The starting design was a 69-residue minibinder modelled against a histidine kinase from the Terrabacteria group, or possibly a single domain of that protein.

The target sequence was: MREISLHILDIAENAIRAGASRIGIEVEADRQADTLTVTVRDDGCGMPPEILAGVKDPFVTTRTERRVGLGLPLLAANCEATGGSLDVQSKPGGGTTVKAVFGLSHIDRPPMGALHETIRALAAGNEDRRITLRVRSEKGDFEFDSDTVKAALDGVPLSSPLVAEWLKEHLREGIAGALELD

The starting binder sequence was: MKMSKNMLERAIPLAEKFIENGGDIDSLSEEDQEYLYIFILIVKFDYPEEVEGMDMEEFLEFLEKKLKE

Predicted complex (target, then binder):
């Protein structure tokens, strides 16, 4: 079973290939509605309607397979196994938004995995792009913005050893405090 | 704790040495200078209001308090 954080990484890497300068990741746990919602937005090149129509179908293939498709059919199936759903909105030049909803307490929901490491790796590996994370639940609300951190660090790379060590803990504690899953 | 115990345990001796040597940054190796510089930026990011305007002696006291928490 693929962890949700690895789905997020796959979607974000597709956004990078699509030329995104900004990738926004949102995770919301709603215990009253019993949902876990993951949204990934990018400002990349987007998809034409004919590609978008087949993006959740694992058997649709085209010669120009740059689709956000090989991971999306699996993600859609994982959402649906919990009573949730996957929505993908996209248009040429307008970026892409992937919204995955899971049943929060459902036994078949994939684990979140190491979201802090996914965000750290994305931010450190893509310093020319803005990576944002917002994690929300009734327990807390945590925000991370790679541009804010880079500005505060006066040009020190996010990959430098001390910064990487701190960023790992900063993300881990913030995500855990806001989300408190399982 | 926003800062790890390992980070504090490495930074505190460097701040102490800086103070003991009369604020002479060249008393630290280049590696230690870089570590202390980056560490201070991190602490200012995590605790901007608490550390505003501190001199190095006040900063050292702040770090020692955080290590005990």
């Amino acid at each position: 079973m693929r962890e949700i954080s690895l789905h997020i990484l796959d979607i974000a890497e597709n956004a990078i290939r699509a030329g995104a300068s900004r990738i926004g990741i949102e995770v919301e746990a709603d215990r009253q509605a019993d949902t876990l919602t993951v949204t990934v937005r990018d400002d990349g090149c987007g998809m034409p309607p004919e590609i978008l129509a087949g993006v959740k179908d694992p058997f649709v293939t085209t010669r120009t397979e740059r689709r956000v498709g090989l991971g999306l059919p699996l993600l859609a199936a994982n959402c649906e196994a919990t009573g949730g759903s996957l929505d993908v909105q996209s248009k040429p030049g307008g970026g892409t938004t992937v919204k995955a909803v899971f049943g929060l307490s459902h036994i078949d929901r994939p684990p979140m995995g190491a979201l802090h490491e996914t965000i750290r790796a994305l931010a450190a590996g893509n310093e020319d792009r803005r990576i944002t994370l917002r994690v929300r639940s009734e327990k807390g609300d945590f925000e991370f913005d790679s541009d804010t951190v880079k500005a505060a660090l006066d040009g020190v790379p996010l990959s430098s050893p001390l910064v990487a060590e701190w960023l790992k803990e900063h993300l881990r504690e913030g995500i855990a405090g806001a989300l408190e899953l399982d | 704790m926003k800062m790890s115990k390992n980070m504090l345990e490495r930074a505190i001796p460097l701040a102490e040495k800086f103070i003991e040597n009369g604020g002479d940054i060249d008393s630290l190796s280049e590696e230690d200078q870089e570590y202390l510089y980056i560490f201070i930026l991190i602490v200012k990011f995590d605790y901007p209001e608490e550390v505003e305007g501190m001199d190095m002696e006040e900063f050292l006291e702040f770090l020692e308090k955080k290590l005990k928490e």

The binder's second helix supplied most of the interface. Its Tyr35, Ile38 and Ile42 rested against the target's Leu162, with Ile38 also reaching Val156 and Ile42 reaching Trp166. Binder Leu41 lay on target Leu153, and binder Phe45 on Val149, Ala152 and Trp166. Beside this largely hydrophobic patch, binder Tyr37 hydrogen-bonded to target Asp154, and binder Asp46 to Trp166. From the first helix, Met7 met the target's Leu162, Glu165 and Trp166, while Ser4, in the preceding loop, hydrogen-bonded to Glu165.

All structures and binding outcomes described here were computed predictions, and none was measured. Each variant was made from the best design so far, the incumbent, and compared with it.

The I38Y/L41I variant was predicted to bind the target worse than the starting design. Binder Ile38 had fitted against target Val156 and Leu162, and Leu41 against Leu153, but the variant had no reliable placement from which to read new contacts. Tyrosine is much bulkier than isoleucine, and isoleucine branches closer to the backbone than leucine, so either change could have spoiled the fit.

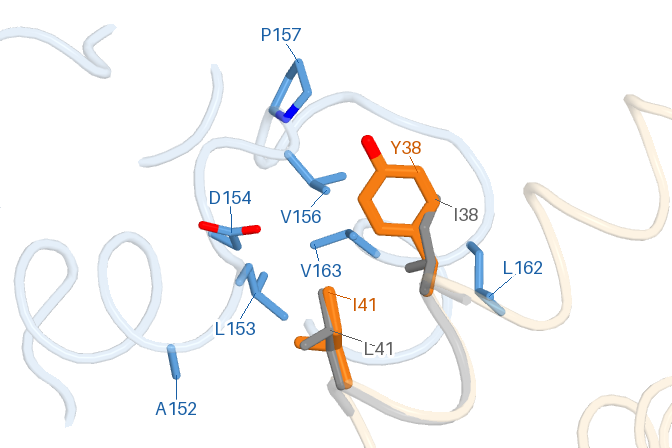
I38Y/L41I laid onto the earlier design's pose near target Leu153, Val156 and Leu162, with old side chains gray, new ones orange and target residues blue. In every panel, a dashed line is a polar contact in that particular model; the text follows the consensus of the predictions, so the two can differ.

With I38T/F45G, the predicted affinity for the target fell. The model could not place this variant with confidence either. Threonine put a hydroxyl where isoleucine had offered hydrocarbon, and glycine removed the ring that had covered target Val149, Ala152 and Trp166. The loss of nonpolar surface was a plausible cause.

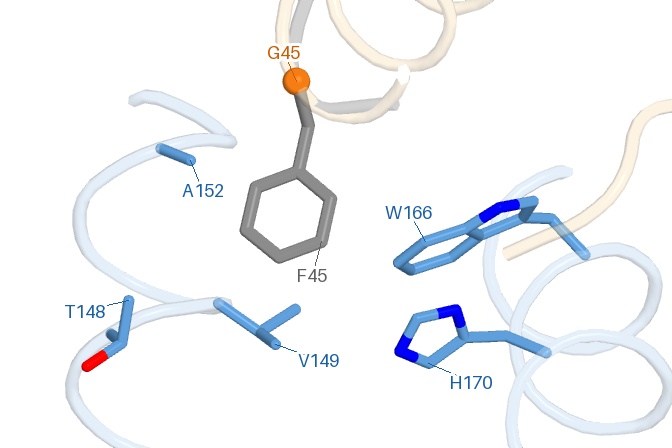
F45G laid onto the earlier design's pose, with target Val149, Ala152 and Trp166.

What L41A/F45L produced was weaker predicted binding. Both binder positions stayed hydrophobic but shrank, and no dependable pose emerged. Alanine probably fell short of target Leu153, and leucine may have covered less of the surface between Val149 and Trp166 than phenylalanine had.

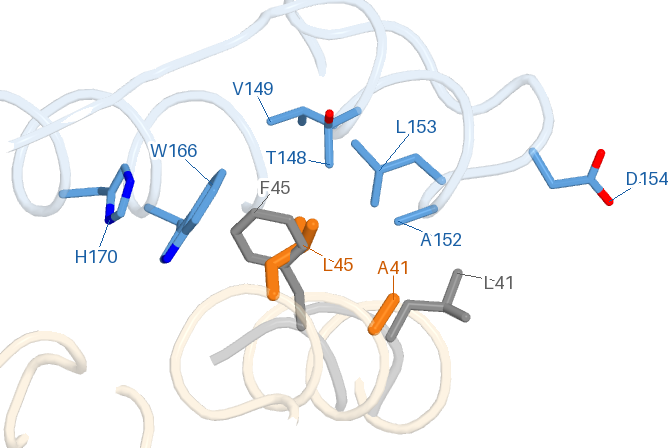
F45L and L41A beside target Val149, Ala152, Leu153 and Trp166.

The N6F/I42K variant also bound worse in the prediction, leaving the starting design as the incumbent. Binder Asn6 had only grazed target Glu165, whereas Ile42 had sat against Leu162 and Trp166. A charged lysine would be costly to bury there, although the paired change and an uncertain pose left that explanation untested.

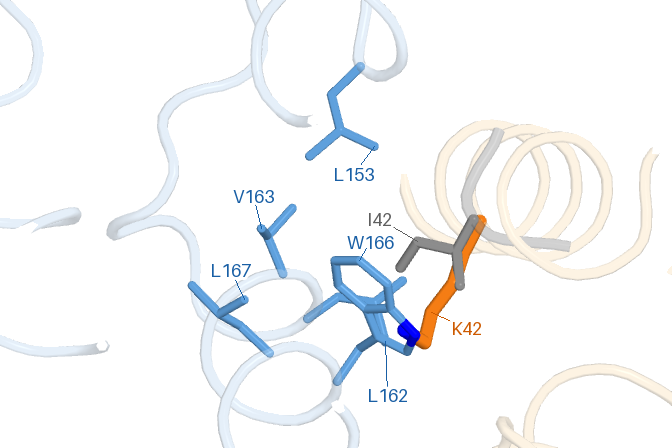
I42K laid onto the earlier design's pose, with target Leu153, Leu162 and Trp166.

With N6D/R10Q/Y35N, the predicted affinity rose sharply. Binder Arg10 had made no lasting contact, but Gln10 hydrogen-bonded to target Glu165, a carboxylate well suited to an amide donor. Asn35 kept the contact with Leu162, and Asp6 remained at the fringe of Glu165. Elsewhere, binder Phe39 came onto Leu162 as Ile42 left it, and Ser4 lost its bond to Glu165. The new hydrogen bond and the repacking may both have helped, but no change was tested alone. All three were carried forward in the new incumbent.

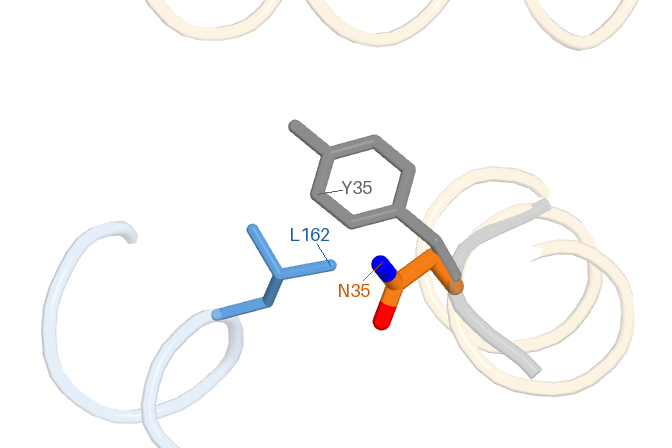
Y35N next to target Leu162.

What K2Y/D46W produced was much weaker predicted binding. Binder Trp46 lay against target Trp166 and His170, and Leu41 gained a contact with Asp154, but the hydrogen bond from Asp46 to Trp166 disappeared. Tyr2 also lost the marginal contact that Lys2 had made with Glu173. Unlike aspartate, tryptophan has no side-chain oxygen to accept a hydrogen bond, and its added packing may not have made up for this.

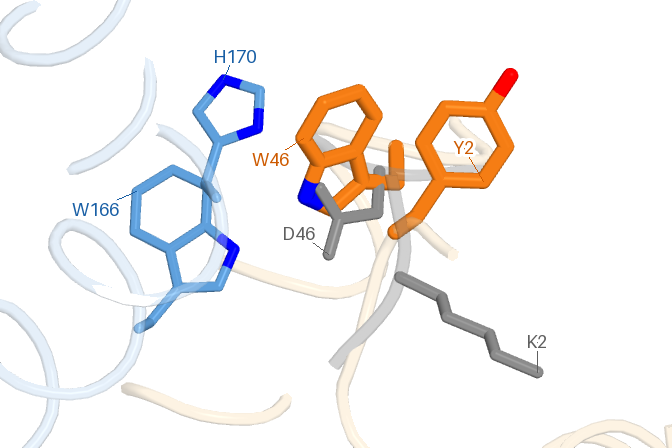
D46W and K2Y, with target Trp166 and His170.

The D6N/Y37L/I42M variant was predicted to bind far worse than the incumbent. Leucine lacked the hydroxyl with which binder Tyr37 could bond to target Asp154, and methionine replaced the compact Ile42 on Trp166 with a longer, more flexible chain. Position 6 simply returned to its original residue. Without a trustworthy pose, the loss could not be assigned among them.

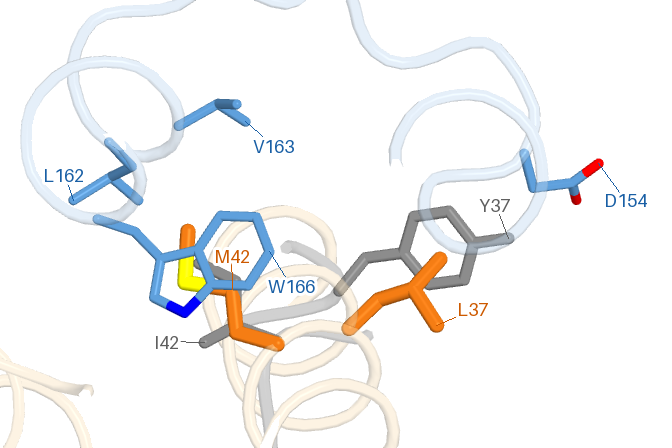
I42M and Y37L near target Asp154, Leu162 and Trp166.

With S4E/L41F, the computed affinity fell steeply. Binder Ser4 had been lightly touching target Glu165 and Glu169, so glutamate there risked repulsion, while phenylalanine may have been too large for the place Leu41 held on Leu153. Both ideas remained conjectures, because the binder found no convincing position.

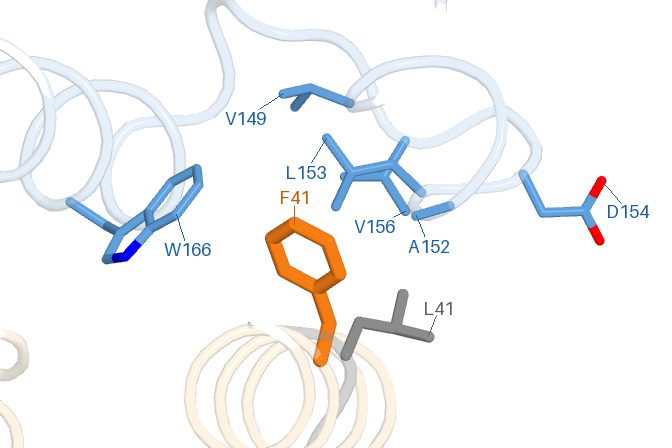
L41F among target Ala152, Leu153, Asp154 and Val156.

What M1H/I38V/L41I produced was a large drop in predicted binding. Binder His1 brushed target Glu173 as methionine had, but Val38, one carbon shorter than isoleucine, retained Val156 and lost Leu162. Ile41 touched Ala152 as well as Leu153. The bond from binder Tyr37 to Asp154 vanished, as did the packing of Asp46 on Trp166, suggesting that even conservative changes could unsettle the second helix along its length.

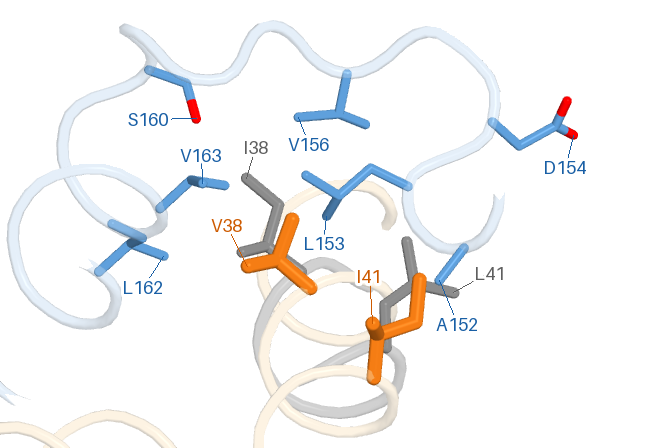
I38V and L41I, with target Ala152, Leu153, Val156 and Leu162.

The M3W/L41A/I42Q variant likewise bound far worse in the model and could not be positioned reliably. Binder Met3 had been peripheral to target Trp166, whereas Leu41 and Ile42 had packed directly on Leu153 and Trp166. Shortening one and making the other polar probably weakened the hydrophobic center, though the bulky Trp3 may have contributed.

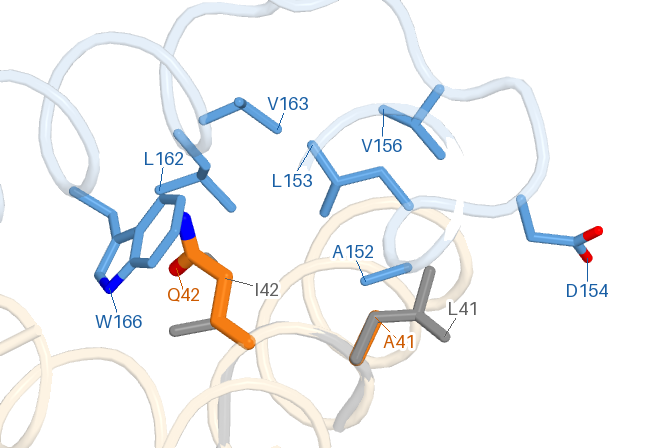
L41A and I42Q laid onto the earlier design's pose, with target Leu153, Leu162 and Trp166.

With A15I/F59I, the predicted affinity rose. Neither position, in the binder's first and third helices respectively, touched the target steadily before or after. The one gain was that binder Tyr37 now packed against target Val156. Altered packing within the binder might have adjusted the second helix, but the contacts did not establish a mechanism. Both changes were kept, and this variant became the incumbent.

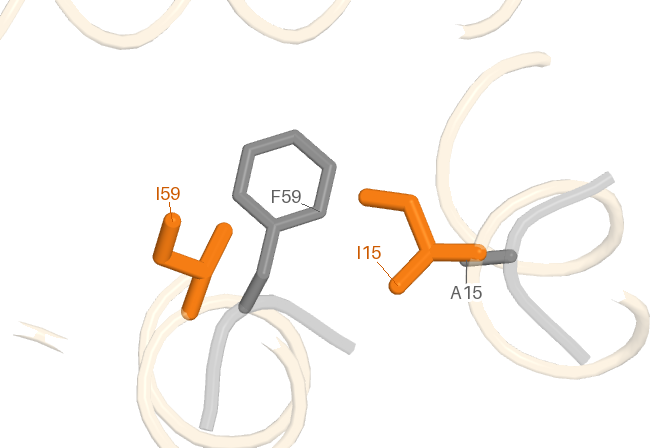
A15I and F59I, with no target residue close enough to be drawn.

What Q10Y/L41N produced was far weaker predicted binding. Binder Tyr10 leaned on target Leu162 in place of the hydrogen bond from Gln10 to Glu165, and Met7 also lost contact with Glu165. Asn41 still reached Leu153, but presented a polar amide to a hydrocarbon side chain. Either the missing bond or this mismatch could have been responsible.

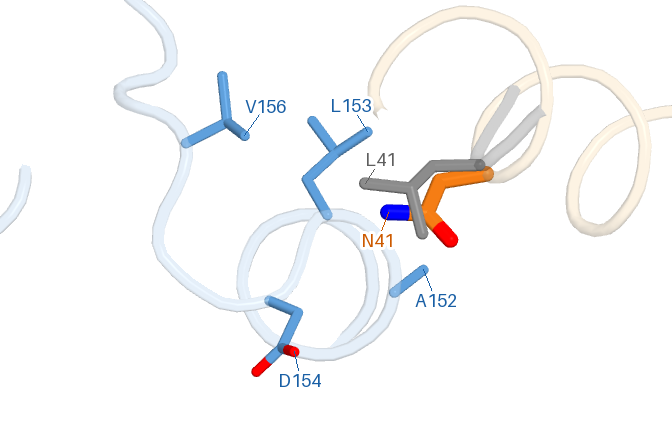
L41N beside target Ala152, Leu153, Asp154 and Val156.

The G23E/M56P variant was predicted to bind about as well as the incumbent, which was retained. Binder position 23, in a loop, and position 56, in the third helix, made no persistent target contact in either design. That separation from the interface may explain why an added charge and a proline were tolerated.

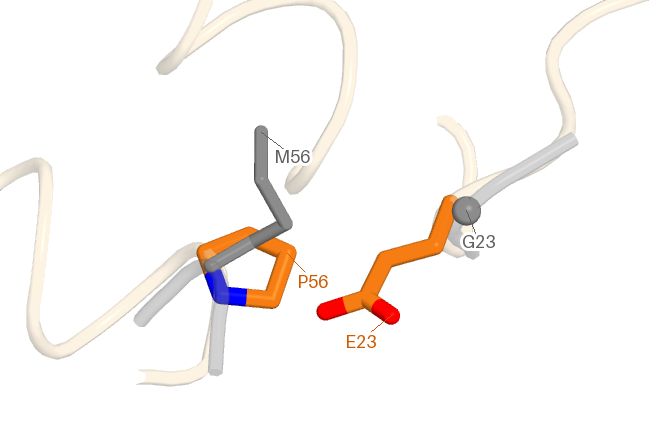
G23E and M56P, with no target residue near enough to be shown.

With M7F/I38M, the predicted affinity fell a long way. In the incumbent, binder Met7 spanned target Leu162, Glu165 and Trp166, and Ile38 nestled against Val156, Leu162 and Val163. Both replacements were hydrophobic, yet the variant's placement was uncertain. Shape probably mattered, since a rigid ring had replaced a flexible chain at one site and an unbranched chain a branched one at the other.

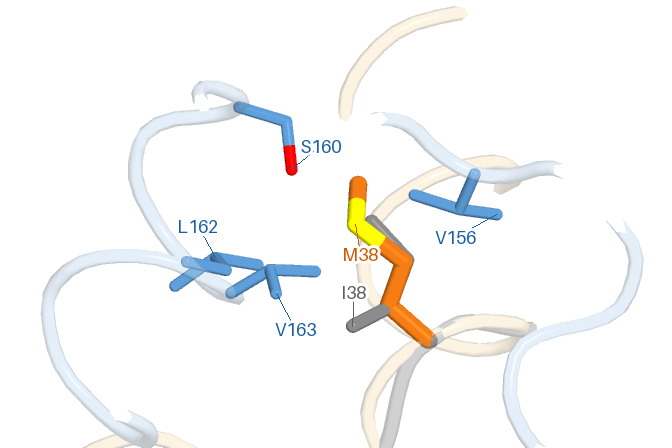
I38M near target Val156, Ser160, Leu162 and Val163.

What I40V/D46Y produced was much tighter predicted binding. Binder Asp46 had engaged only target Trp166, whereas Tyr46 both packed against and hydrogen-bonded to Trp166 and His170. Tyrosine combines an aromatic ring with a hydroxyl that can donate or accept, which may explain the contrast with Trp46, which had packed without bonding. Binder Met1 also settled on Glu173 and Ser4 bonded to Glu169, although Asp6 now lay near the like-charged Glu165. Position 40 stayed off the interface, making D46Y the likelier contributor, though it was not isolated. Both changes were kept.

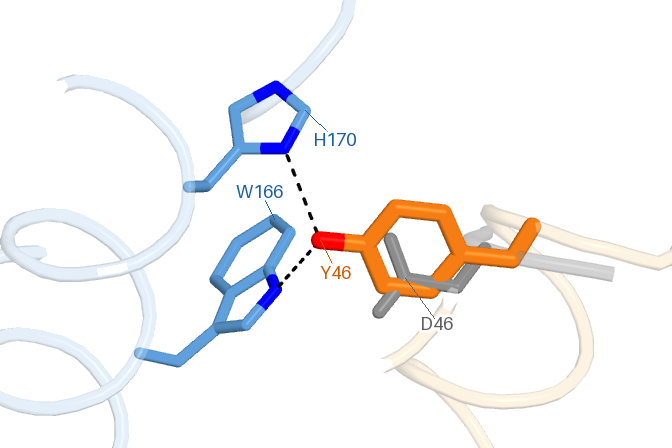
D46Y with target Trp166 and His170.

This variant was the best design overall. It carried N6D/R10Q/A15I/Y35N/I40V/D46Y/F59I, had a confidently modelled interface, and was predicted to bind far better than the starting design.

Its sequence was: MKMSKDMLEQAIPLIEKFIENGGDIDSLSEEDQENLYIFVLIVKFYYPEEVEGMDMEEILEFLEKKLKE

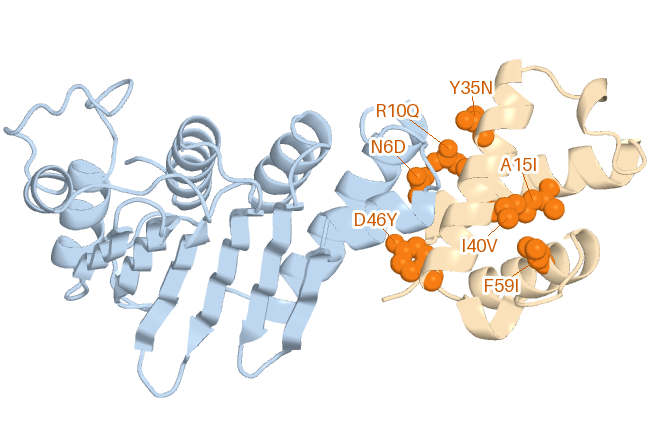
The whole final complex, with the target pale blue, the binder pale orange and the side chains that differ from the start as orange spheres.

Taken together, the predictions favored a closely fitted hydrophobic face on the binder's second helix: Ile38 against target Val156, Leu162 and Val163, Leu41 against Leu153, Ile42 against Trp166, and Phe45 across Val149, Ala152, Trp166 and His170. Binder Met7, Asn35 and Phe39 added cover around Leu162, and Met1 lay on Phe142, His170, Glu173 and Gly174. Every variant that altered position 7, 38, 41, 42 or 45 was predicted to bind worse, whether the replacement was smaller, larger, polar or merely different in shape. Changes always came in groups, so these preferences were inferred, but they argued against disturbing that face.

Around it, the predictions favored neutral hydrogen-bonding side chains facing the target's acids, with binder Gln10 at Glu165, Ser4 at Glu169 and Tyr37 at Asp154. At position 46 they favored tyrosine, able both to pack and to bond at target Trp166 and His170. They argued against trading these bonds for packing alone. Further negative charge near Glu165 and Glu169 also seemed best avoided, although the best design tolerated Asp6 close to both.